User: A lone tryptophan sits on a strand in this binding site, which also takes in an acidic helix and some loops. The target is a HicB-like antitoxin domain-containing protein, and the binder is a helical minibinder of 82 residues.

Target: MKSYVFRVVIEEDSFEDGGQAYHAYCPALAGCHTWGHTSEEALVNIQEAVELYVEDLIESSGEIPTDPSKGAVEFDTPSVVVNV

Starting binder: MEELLKRAERIKRRARKRLRRDPEALRIFSEFAEEVKERIRRGEVRSAERVNELLYRGLSIIKMFLARGSDQYYPELERLLR

Modelled complex:
Amino acid sequence: MKSYVFRVVIEEDSFEDGGQAYHAYCPALAGCHTWGHTSEEALVNIQEAVELYVEDLIESSGEIPTDPSKGAVEFDTPSVVVNV
Amino acid sequence: MEELLKRAERIKRRARKRLRRDPEALRIFSEFAEEVKERIRRGEVRSAERVNELLYRGLSIIKMFLARGSDQYYPELERLLR
């Protein structure tokens, strides 16, 4: 079993109506952006988007970008991620 | 063009599987994904990155507003398409 770990960025933003938003994106995955009403929701949403993105890459090209300079790493084993 | 349409269709299919238990979100997202494909056909969407951005941001917008019982996803989707 392999694991892939992706750095994500969460930043404050606003919705069209001016309401508070959080924008999340994954630098290693071009176009992988999501939103949330809170930073926690944005994190959940980007996790789902990254999963979908990786599933698509496996189906289409079979190559997952693991560029450490963009915070993407592959491991041969399971991984645990801790956000503090 | 053909590569972008195939990409949009793959993302649409995978996202729809995750929406199986939410028929309103599934319908709205499917309609949005078809609009994205139409814009690809018209030459208005021309990169894989833009296809990804439209579909993943659109998915999150639809899901999170519908989860709150809101139709405010519509202006956000319009802004995204601009």

How should I read the effects of mutating the binder?

Expert: Every structure and outcome here is computed by structure prediction, with no binding measurements behind it. Each round is compared with the baseline, meaning the best design so far.

User: Is there any binding benefit from Glu49 to Asn together with Glu53 to Lys?

Expert: None, the pair is a predicted liability. Both sit on the binder's third helix, where Glu49 rests against target Ala30 and Glu53 makes a backbone hydrogen bond with target Gly31. The variant has no reliable modelled placement, and neither mutation can be blamed individually. The baseline stays.

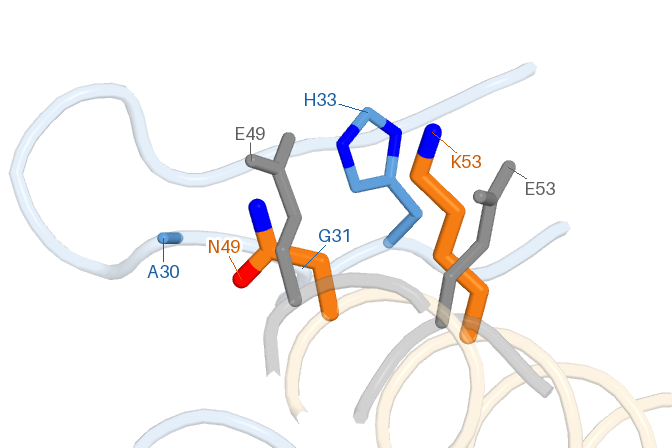
Glu49 to Asn and Glu53 to Lys near target Ala30, Gly31 and His33, with old side chains gray, new ones orange and target residues blue. Only one of the repeated predictions is pictured each time, with dashes for its possible hydrogen bonds; the text counts only contacts that most of the models share.

User: Do Arg14 to Tyr and Met64 to Leu reduce affinity for the target?

Expert: Yes, predicted affinity falls sharply. Arg14, on the binder's first helix, forms salt bridges with target Glu55 and Glu59. Met64, on the third, lies against target Phe15, Trp35, Gly36, His37 and Glu41. With both regions altered, the binder's position becomes uncertain, leaving the cause unresolved. Neither mutation is kept.

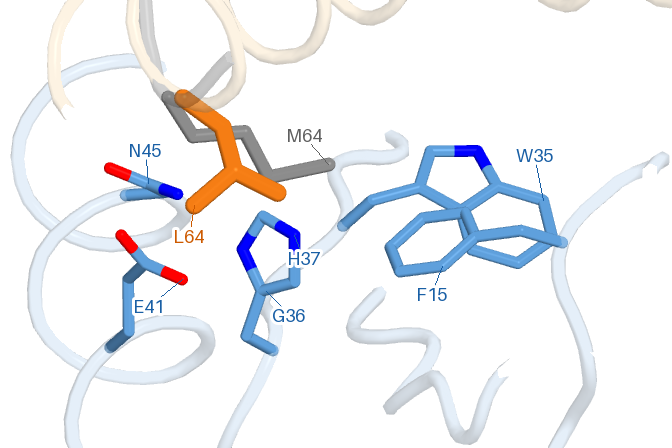
Met64 to Leu, overlaid on the earlier design's pose, among target Phe15, Trp35, His37 and Glu41.

User: What does Arg14 to Trp alone do to affinity?

Expert: It greatly reduces predicted affinity and is discarded. The arginine lies along target Glu55, Asp56 and Glu59. Tryptophan gives up its charge and adds a broad, rigid ring that may fit poorly against this helix, though there is no dependable pose to confirm that.

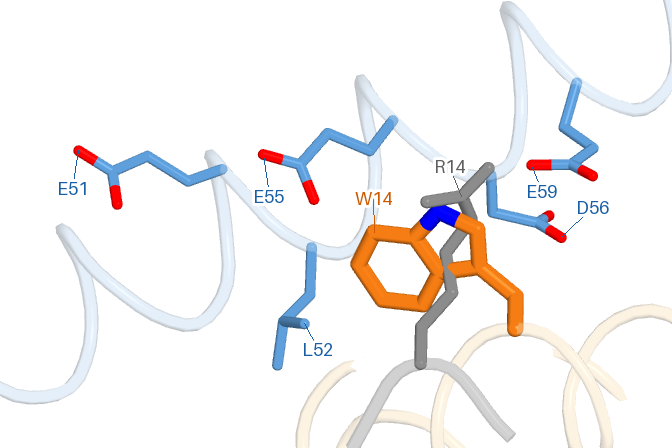
Arg14 to Trp beside target Leu52, Glu55, Asp56 and Glu59.

User: Any binding benefit from Arg10 to Ala?

Expert: None, binding is predicted to weaken. Arg10, also on the binder's first helix, pairs with target Asp56 and touches target Ser60. Alanine has neither the charge nor the reach, which plausibly explains the loss, although the variant cannot be placed with confidence. Arg10 stays.

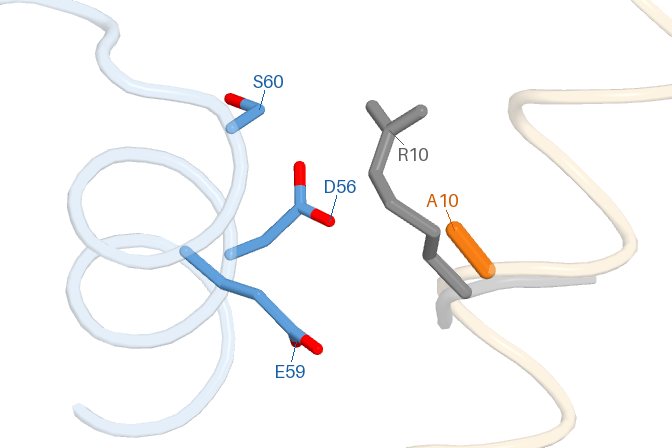
Arg10 to Ala beside target Asp56, Glu59 and Ser60.

User: Does Glu53 to Ser reduce affinity?

Expert: No, predicted affinity increases, and Ser53 enters the baseline. It keeps the backbone hydrogen bond to target Gly31 and now also nestles against that residue. Elsewhere, binder Arg57 gains a hydrogen bond to target His33 and binder Leu80 meets target Trp35, while binder Pro75 leaves target Glu16. A small side chain may let the helix settle closer.

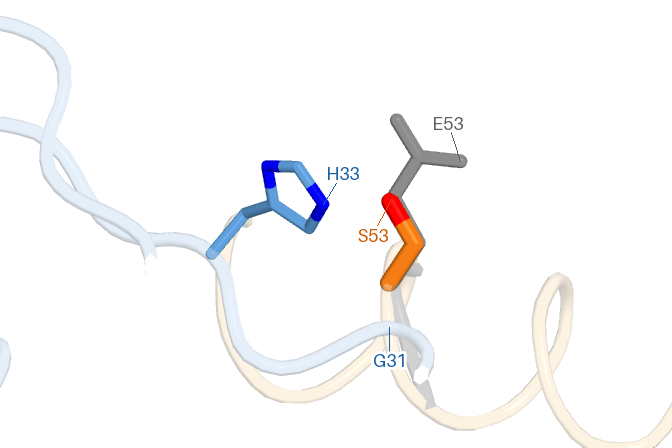
Glu53 to Ser beside target Gly31 and His33.

User: What does Glu49 to Asp do to affinity?

Expert: It lowers it in the prediction, so Glu49 stays. Aspartate carries the same charge on a shorter side chain, and both touch Ala30 in a target loop. The contacts don't explain the difference.

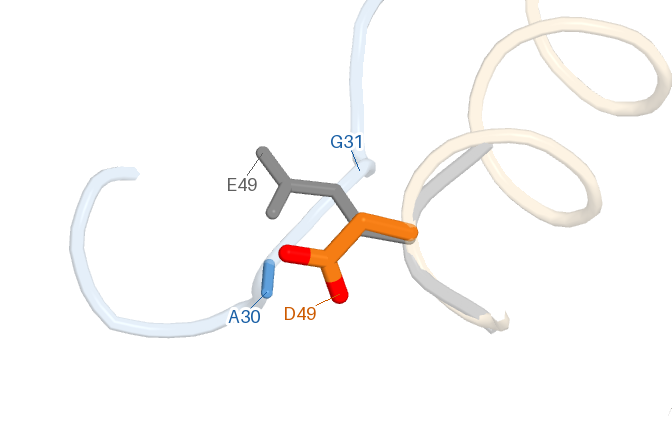
Glu49 to Asp beside target Ala30 and Gly31.

User: Any binding benefit from Arg14 to Leu with Ala15 to Ile?

Expert: Yes, a predicted benefit, and both carry forward. Leu14 loses the salt bridges to target Glu55 and Glu59 but still lies against target Glu55 and Asp56. Ile15 rests on target Leu52, which alanine only grazes. Binder Arg10 loses some packing with target Asp56. Added hydrophobic contact may outweigh the lost charge pairs, but the credit can't be divided between the mutations.

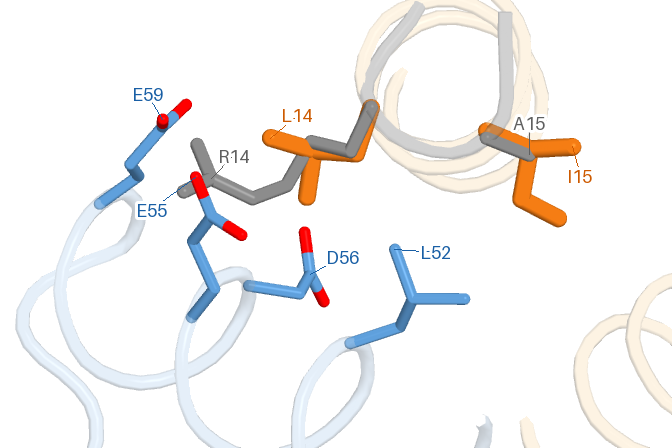
Arg14 to Leu and Ala15 to Ile beside target Leu52, Glu55, Asp56 and Glu59.

User: Does Met64 to Ile weaken binding?

Expert: No, modelled binding strengthens, and Ile64 is kept. In this baseline, methionine touches target Phe15, Trp35, Gly36 and Glu41; isoleucine keeps those and adds target His37. Binder Ile61 also reaches target Phe15 and binder Arg10 regains its packing, though binder Arg57 loses a hydrogen bond to target His23. The stiffer, branched side chain may fit this aromatic patch more snugly.

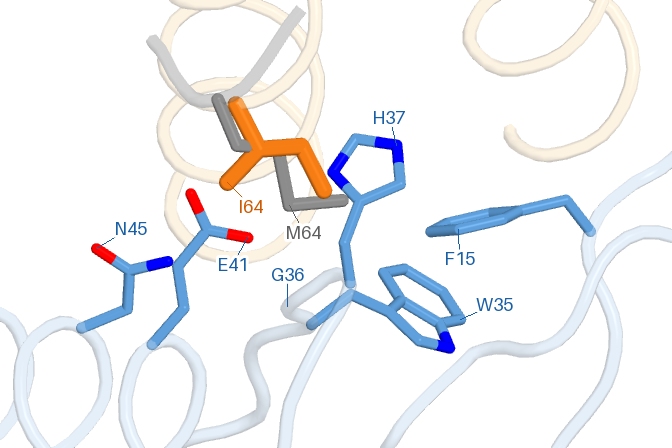
Met64 to Ile among target Phe15, Trp35, Gly36, His37 and Glu41.

User: What do Leu26 to Ala and Asn52 to Asp do to affinity?

Expert: They raise predicted affinity, and both join the baseline. Position 26, on the binder's second helix, has no lasting target contact either way. On the third helix, Asp52 still touches target Gly31 and Tyr53 but lacks asparagine's hydrogen bonds to that tyrosine and the target's Ala30 backbone. Binder Ser60 gains contact with target Trp35, while target Asp56 loses a salt bridge from binder Arg7 and packing from binder Arg10. These shifts offer no clear reason for the gain.

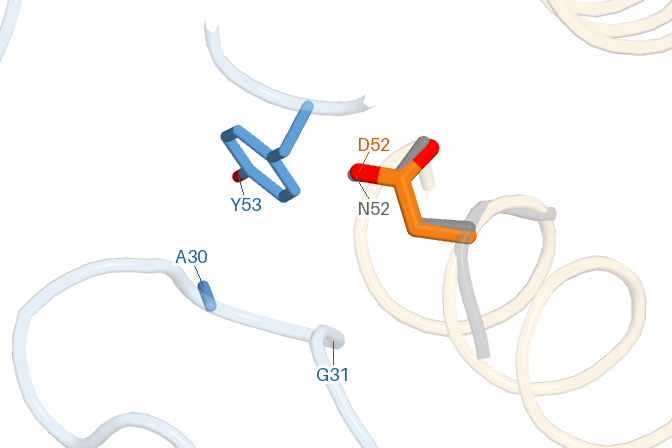
Asn52 to Asp beside target Ala30, Gly31 and Tyr53.

User: Any binding benefit from Glu76 to Asp?

Expert: None, it is a computed liability and is dropped. On the binder's fourth helix, either residue touches target Phe15 and Glu16 and hydrogen bonds to the latter's backbone. The shorter one, however, puts its negative charge near target Glu16 instead of Asp17. Among other shifts, binder Ile64 loses contact with target His37 and Glu41. Glutamate's reach may matter for seating this region.

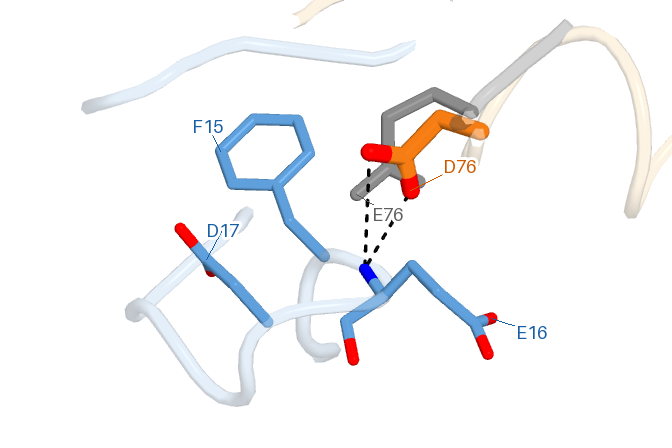
Glu76 to Asp beside target Phe15, Glu16 and Asp17.

User: Does Ile64 to Glu reduce affinity?

Expert: Yes, predicted affinity drops steeply. Glutamate makes hydrogen bonds to target His37 and Asn45, but gives up packing against the target's Phe15, Trp35 and His37 rings and brings a negative charge near target Glu41. The new polar bonds probably can't repay the repulsion and lost nonpolar contact. Ile64 remains.

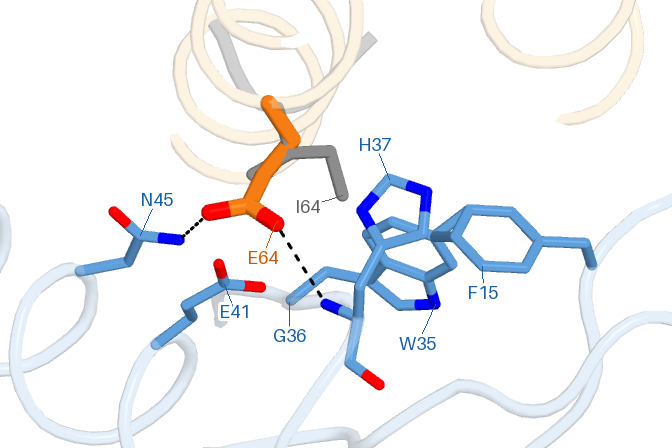
Ile64 to Glu among target Phe15, Trp35, His37, Glu41 and Asn45.

User: What does Glu76 to Asn do to affinity?

Expert: It causes a large predicted drop, so Glu76 stays. The glutamate sits near target Asp17, so removing its charge might look helpful, but it also holds target Phe15 and Glu16. Asparagine yields no trustworthy pose. Since it is short, like aspartate, lost reach is a possible cause.

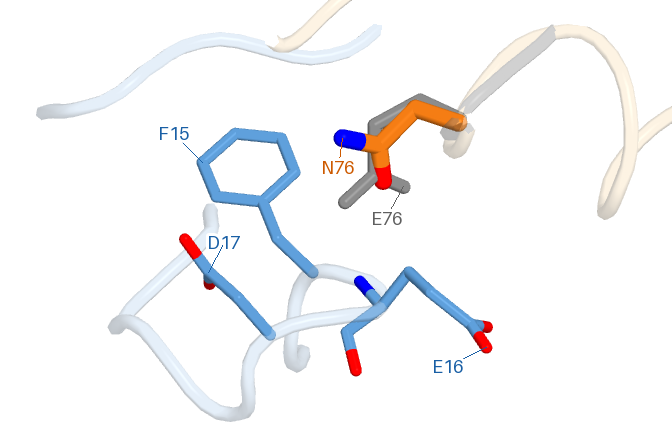
Glu76 to Asn, overlaid on the earlier design's pose, beside target Phe15, Glu16 and Asp17.

User: Any binding benefit from Leu14 to Arg with Ile64 to Val?

Expert: None, predicted binding is far worse, and neither is kept. Arg14 restores the salt bridges to target Glu55 and Glu59. The smaller Val64 touches only target His37 and Glu41, losing Phe15, Trp35 and Gly36, and binder Ile61 also leaves target Phe15. An underfilled aromatic patch is a plausible cause, but this round doesn't isolate it.

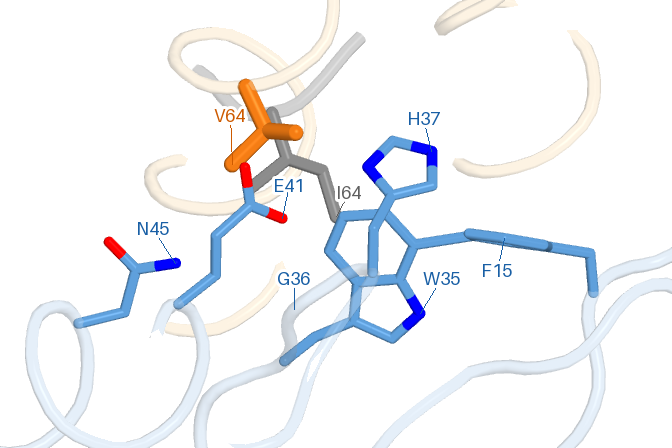
Ile64 to Val among target Phe15, Trp35, His37 and Glu41.

User: Does Arg57 to Gly reduce affinity?

Expert: No, affinity is predicted to rise, and Gly57 joins the baseline. This third-helix position keeps its backbone hydrogen bond with target His33 while losing the side chain's contacts with target His33 and Trp35. Some packing elsewhere goes too, including binder Ser60 against target Trp35. The contacts don't account for the gain, and glycine usually destabilizes helices. One guess is that it relieves crowding where the backbones meet.

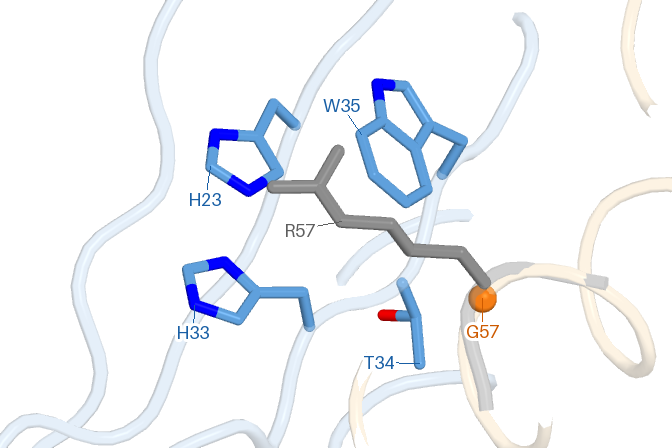
Arg57 to Gly beside target His23, His33, Thr34 and Trp35.

User: What do Arg10 to Pro and Glu49 to His do to affinity?

Expert: They reduce computed affinity, so the baseline holds. Pro10 only brushes target Asp56, losing arginine's salt bridge, while His49 still touches target Ala30. Binder Ile15 also leaves target Leu52, and binder Arg18 loses its bridge to target Glu55. Proline may disturb the first helix, but histidine could contribute to the loss too.

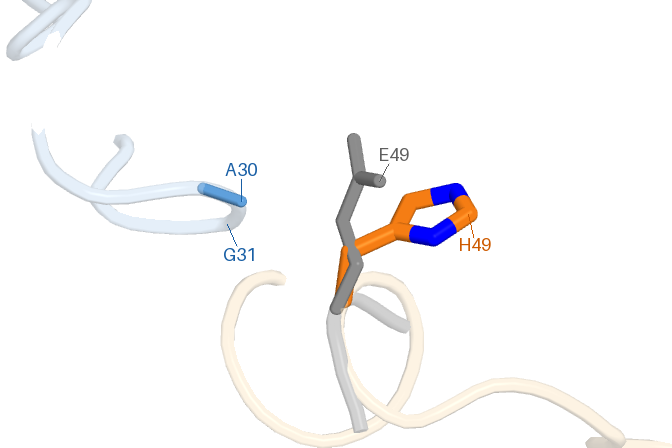
Glu49 to His beside target Ala30 and Gly31.

User: Any binding benefit from Glu49 to Thr?

Expert: No benefit and no harm are predicted. Threonine rests against target Ala30 as glutamate does, while binder Ser53 shifts its packing from target Gly31 to His33. A negative charge seems unnecessary here, but the baseline keeps Glu49.

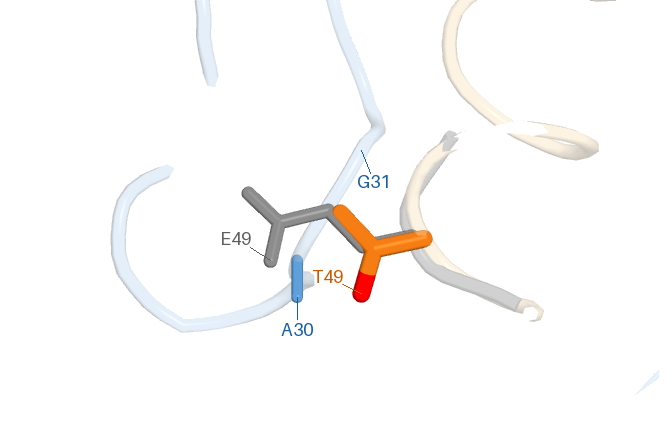
Glu49 to Thr beside target Ala30 and Gly31.

User: Does changing Asp52 back to Asn reduce affinity?

Expert: No, predicted affinity is about steady, and Asp52 stays. Asparagine recovers the hydrogen bonds to target Ala30 and Tyr53 without evident advantage. This hints that binder Leu26 to Ala mattered in the earlier pair, though the baseline has changed since and that mutation isn't tested alone.

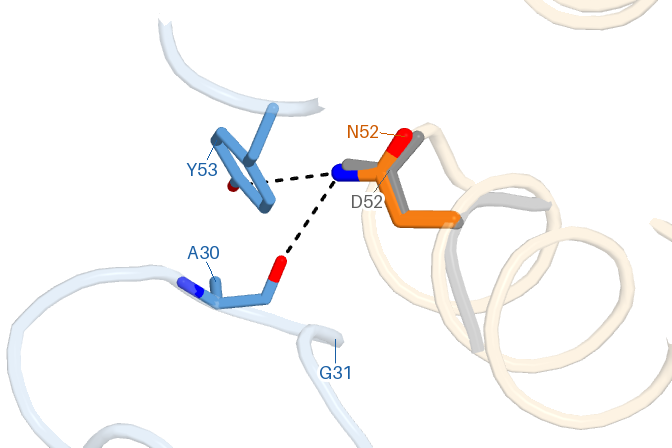
Asp52 to Asn beside target Ala30, Gly31 and Tyr53.

User: What does Arg82 to Ala do to affinity?

Expert: It leaves predicted affinity about the same and isn't adopted. Arg82, at the binder's tail, forms a salt bridge with target Glu16, whereas alanine makes no persistent contact. The bridge may be dispensable because binder Arg79 pairs with the same glutamate.

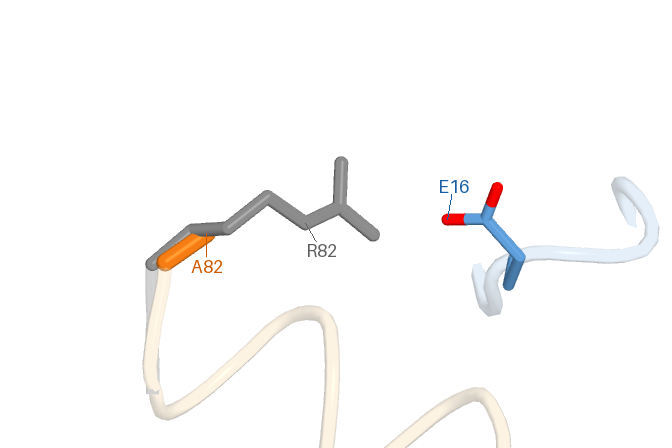
Arg82 to Ala beside target Glu16.

User: Any binding benefit from Asp52 to Gln?

Expert: Neither benefit nor harm is expected, so the baseline is unchanged. Glutamine keeps the contacts with target Gly31 and Tyr53 and adds a hydrogen bond to the tyrosine. As with asparagine, extra hydrogen bonding here seems to buy little.

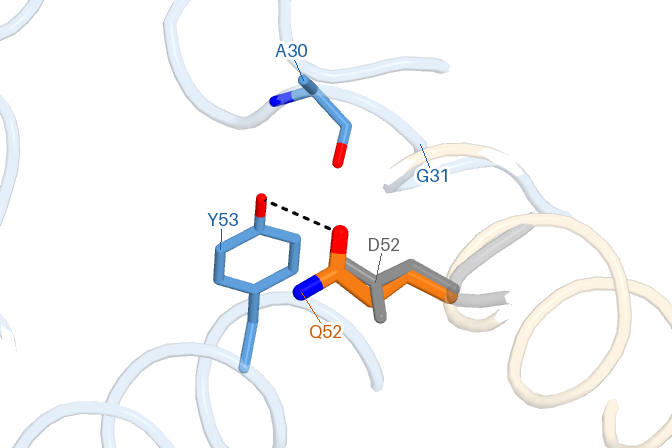
Asp52 to Gln beside target Ala30, Gly31 and Tyr53.

User: Which design comes out best overall?

Expert: The one carrying Arg14 to Leu, Ala15 to Ile, Leu26 to Ala, Asn52 to Asp, Glu53 to Ser, Arg57 to Gly and Met64 to Ile. It is predicted to be far better than the starting binder, with a confidently modelled interface.

Its sequence: MEELLKRAERIKRLIRKRLRRDPEAARIFSEFAEEVKERIRRGEVRSAERVDSLLYGGLSIIKIFLARGSDQYYPELERLLR

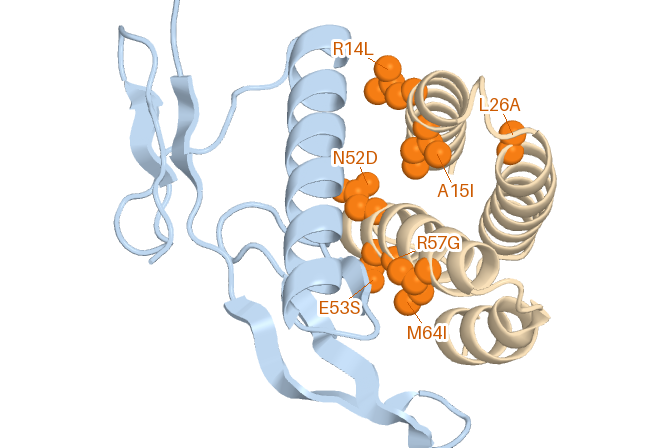
The whole final complex, with the target pale blue, the binder pale orange and side chains that differ from the start as orange spheres.

User: What does this target want from a binder?

Expert: The predictions favor a well-fitted hydrophobic side chain against target Phe15, Trp35 and His37. Isoleucine at binder position 64 does best among those tried, with binder Ile61, Phe65 and Leu80 also touching this patch. Where the third helix meets the backbone of target Gly31 and His33, they favor small residues, namely binder Ser53 and Gly57.

Along the target's acidic helix, they favor a mix of charge and nonpolar contact. Binder Arg10, Arg13, Arg18 and Lys63 supply salt bridges, though only Arg10 is probed. Binder Leu14 lies along that helix, and binder Ile15 and Tyr56 cover target Leu52. At the target's Phe15 and Glu16, binder Glu76 is preferred over shorter polar residues.

Binder position 52 accepts Asp, Asn or Gln, and position 82 can lose its charge. Position 49 tolerates Thr but fares worse with Asp. The predictions argue against glutamate at binder position 64, tryptophan at 14 and alanine at 10. Valine or leucine at 64, tyrosine at 14, proline at 10, lysine at 53, and asparagine or histidine at 49 are also suspect, but each appears only alongside another mutation.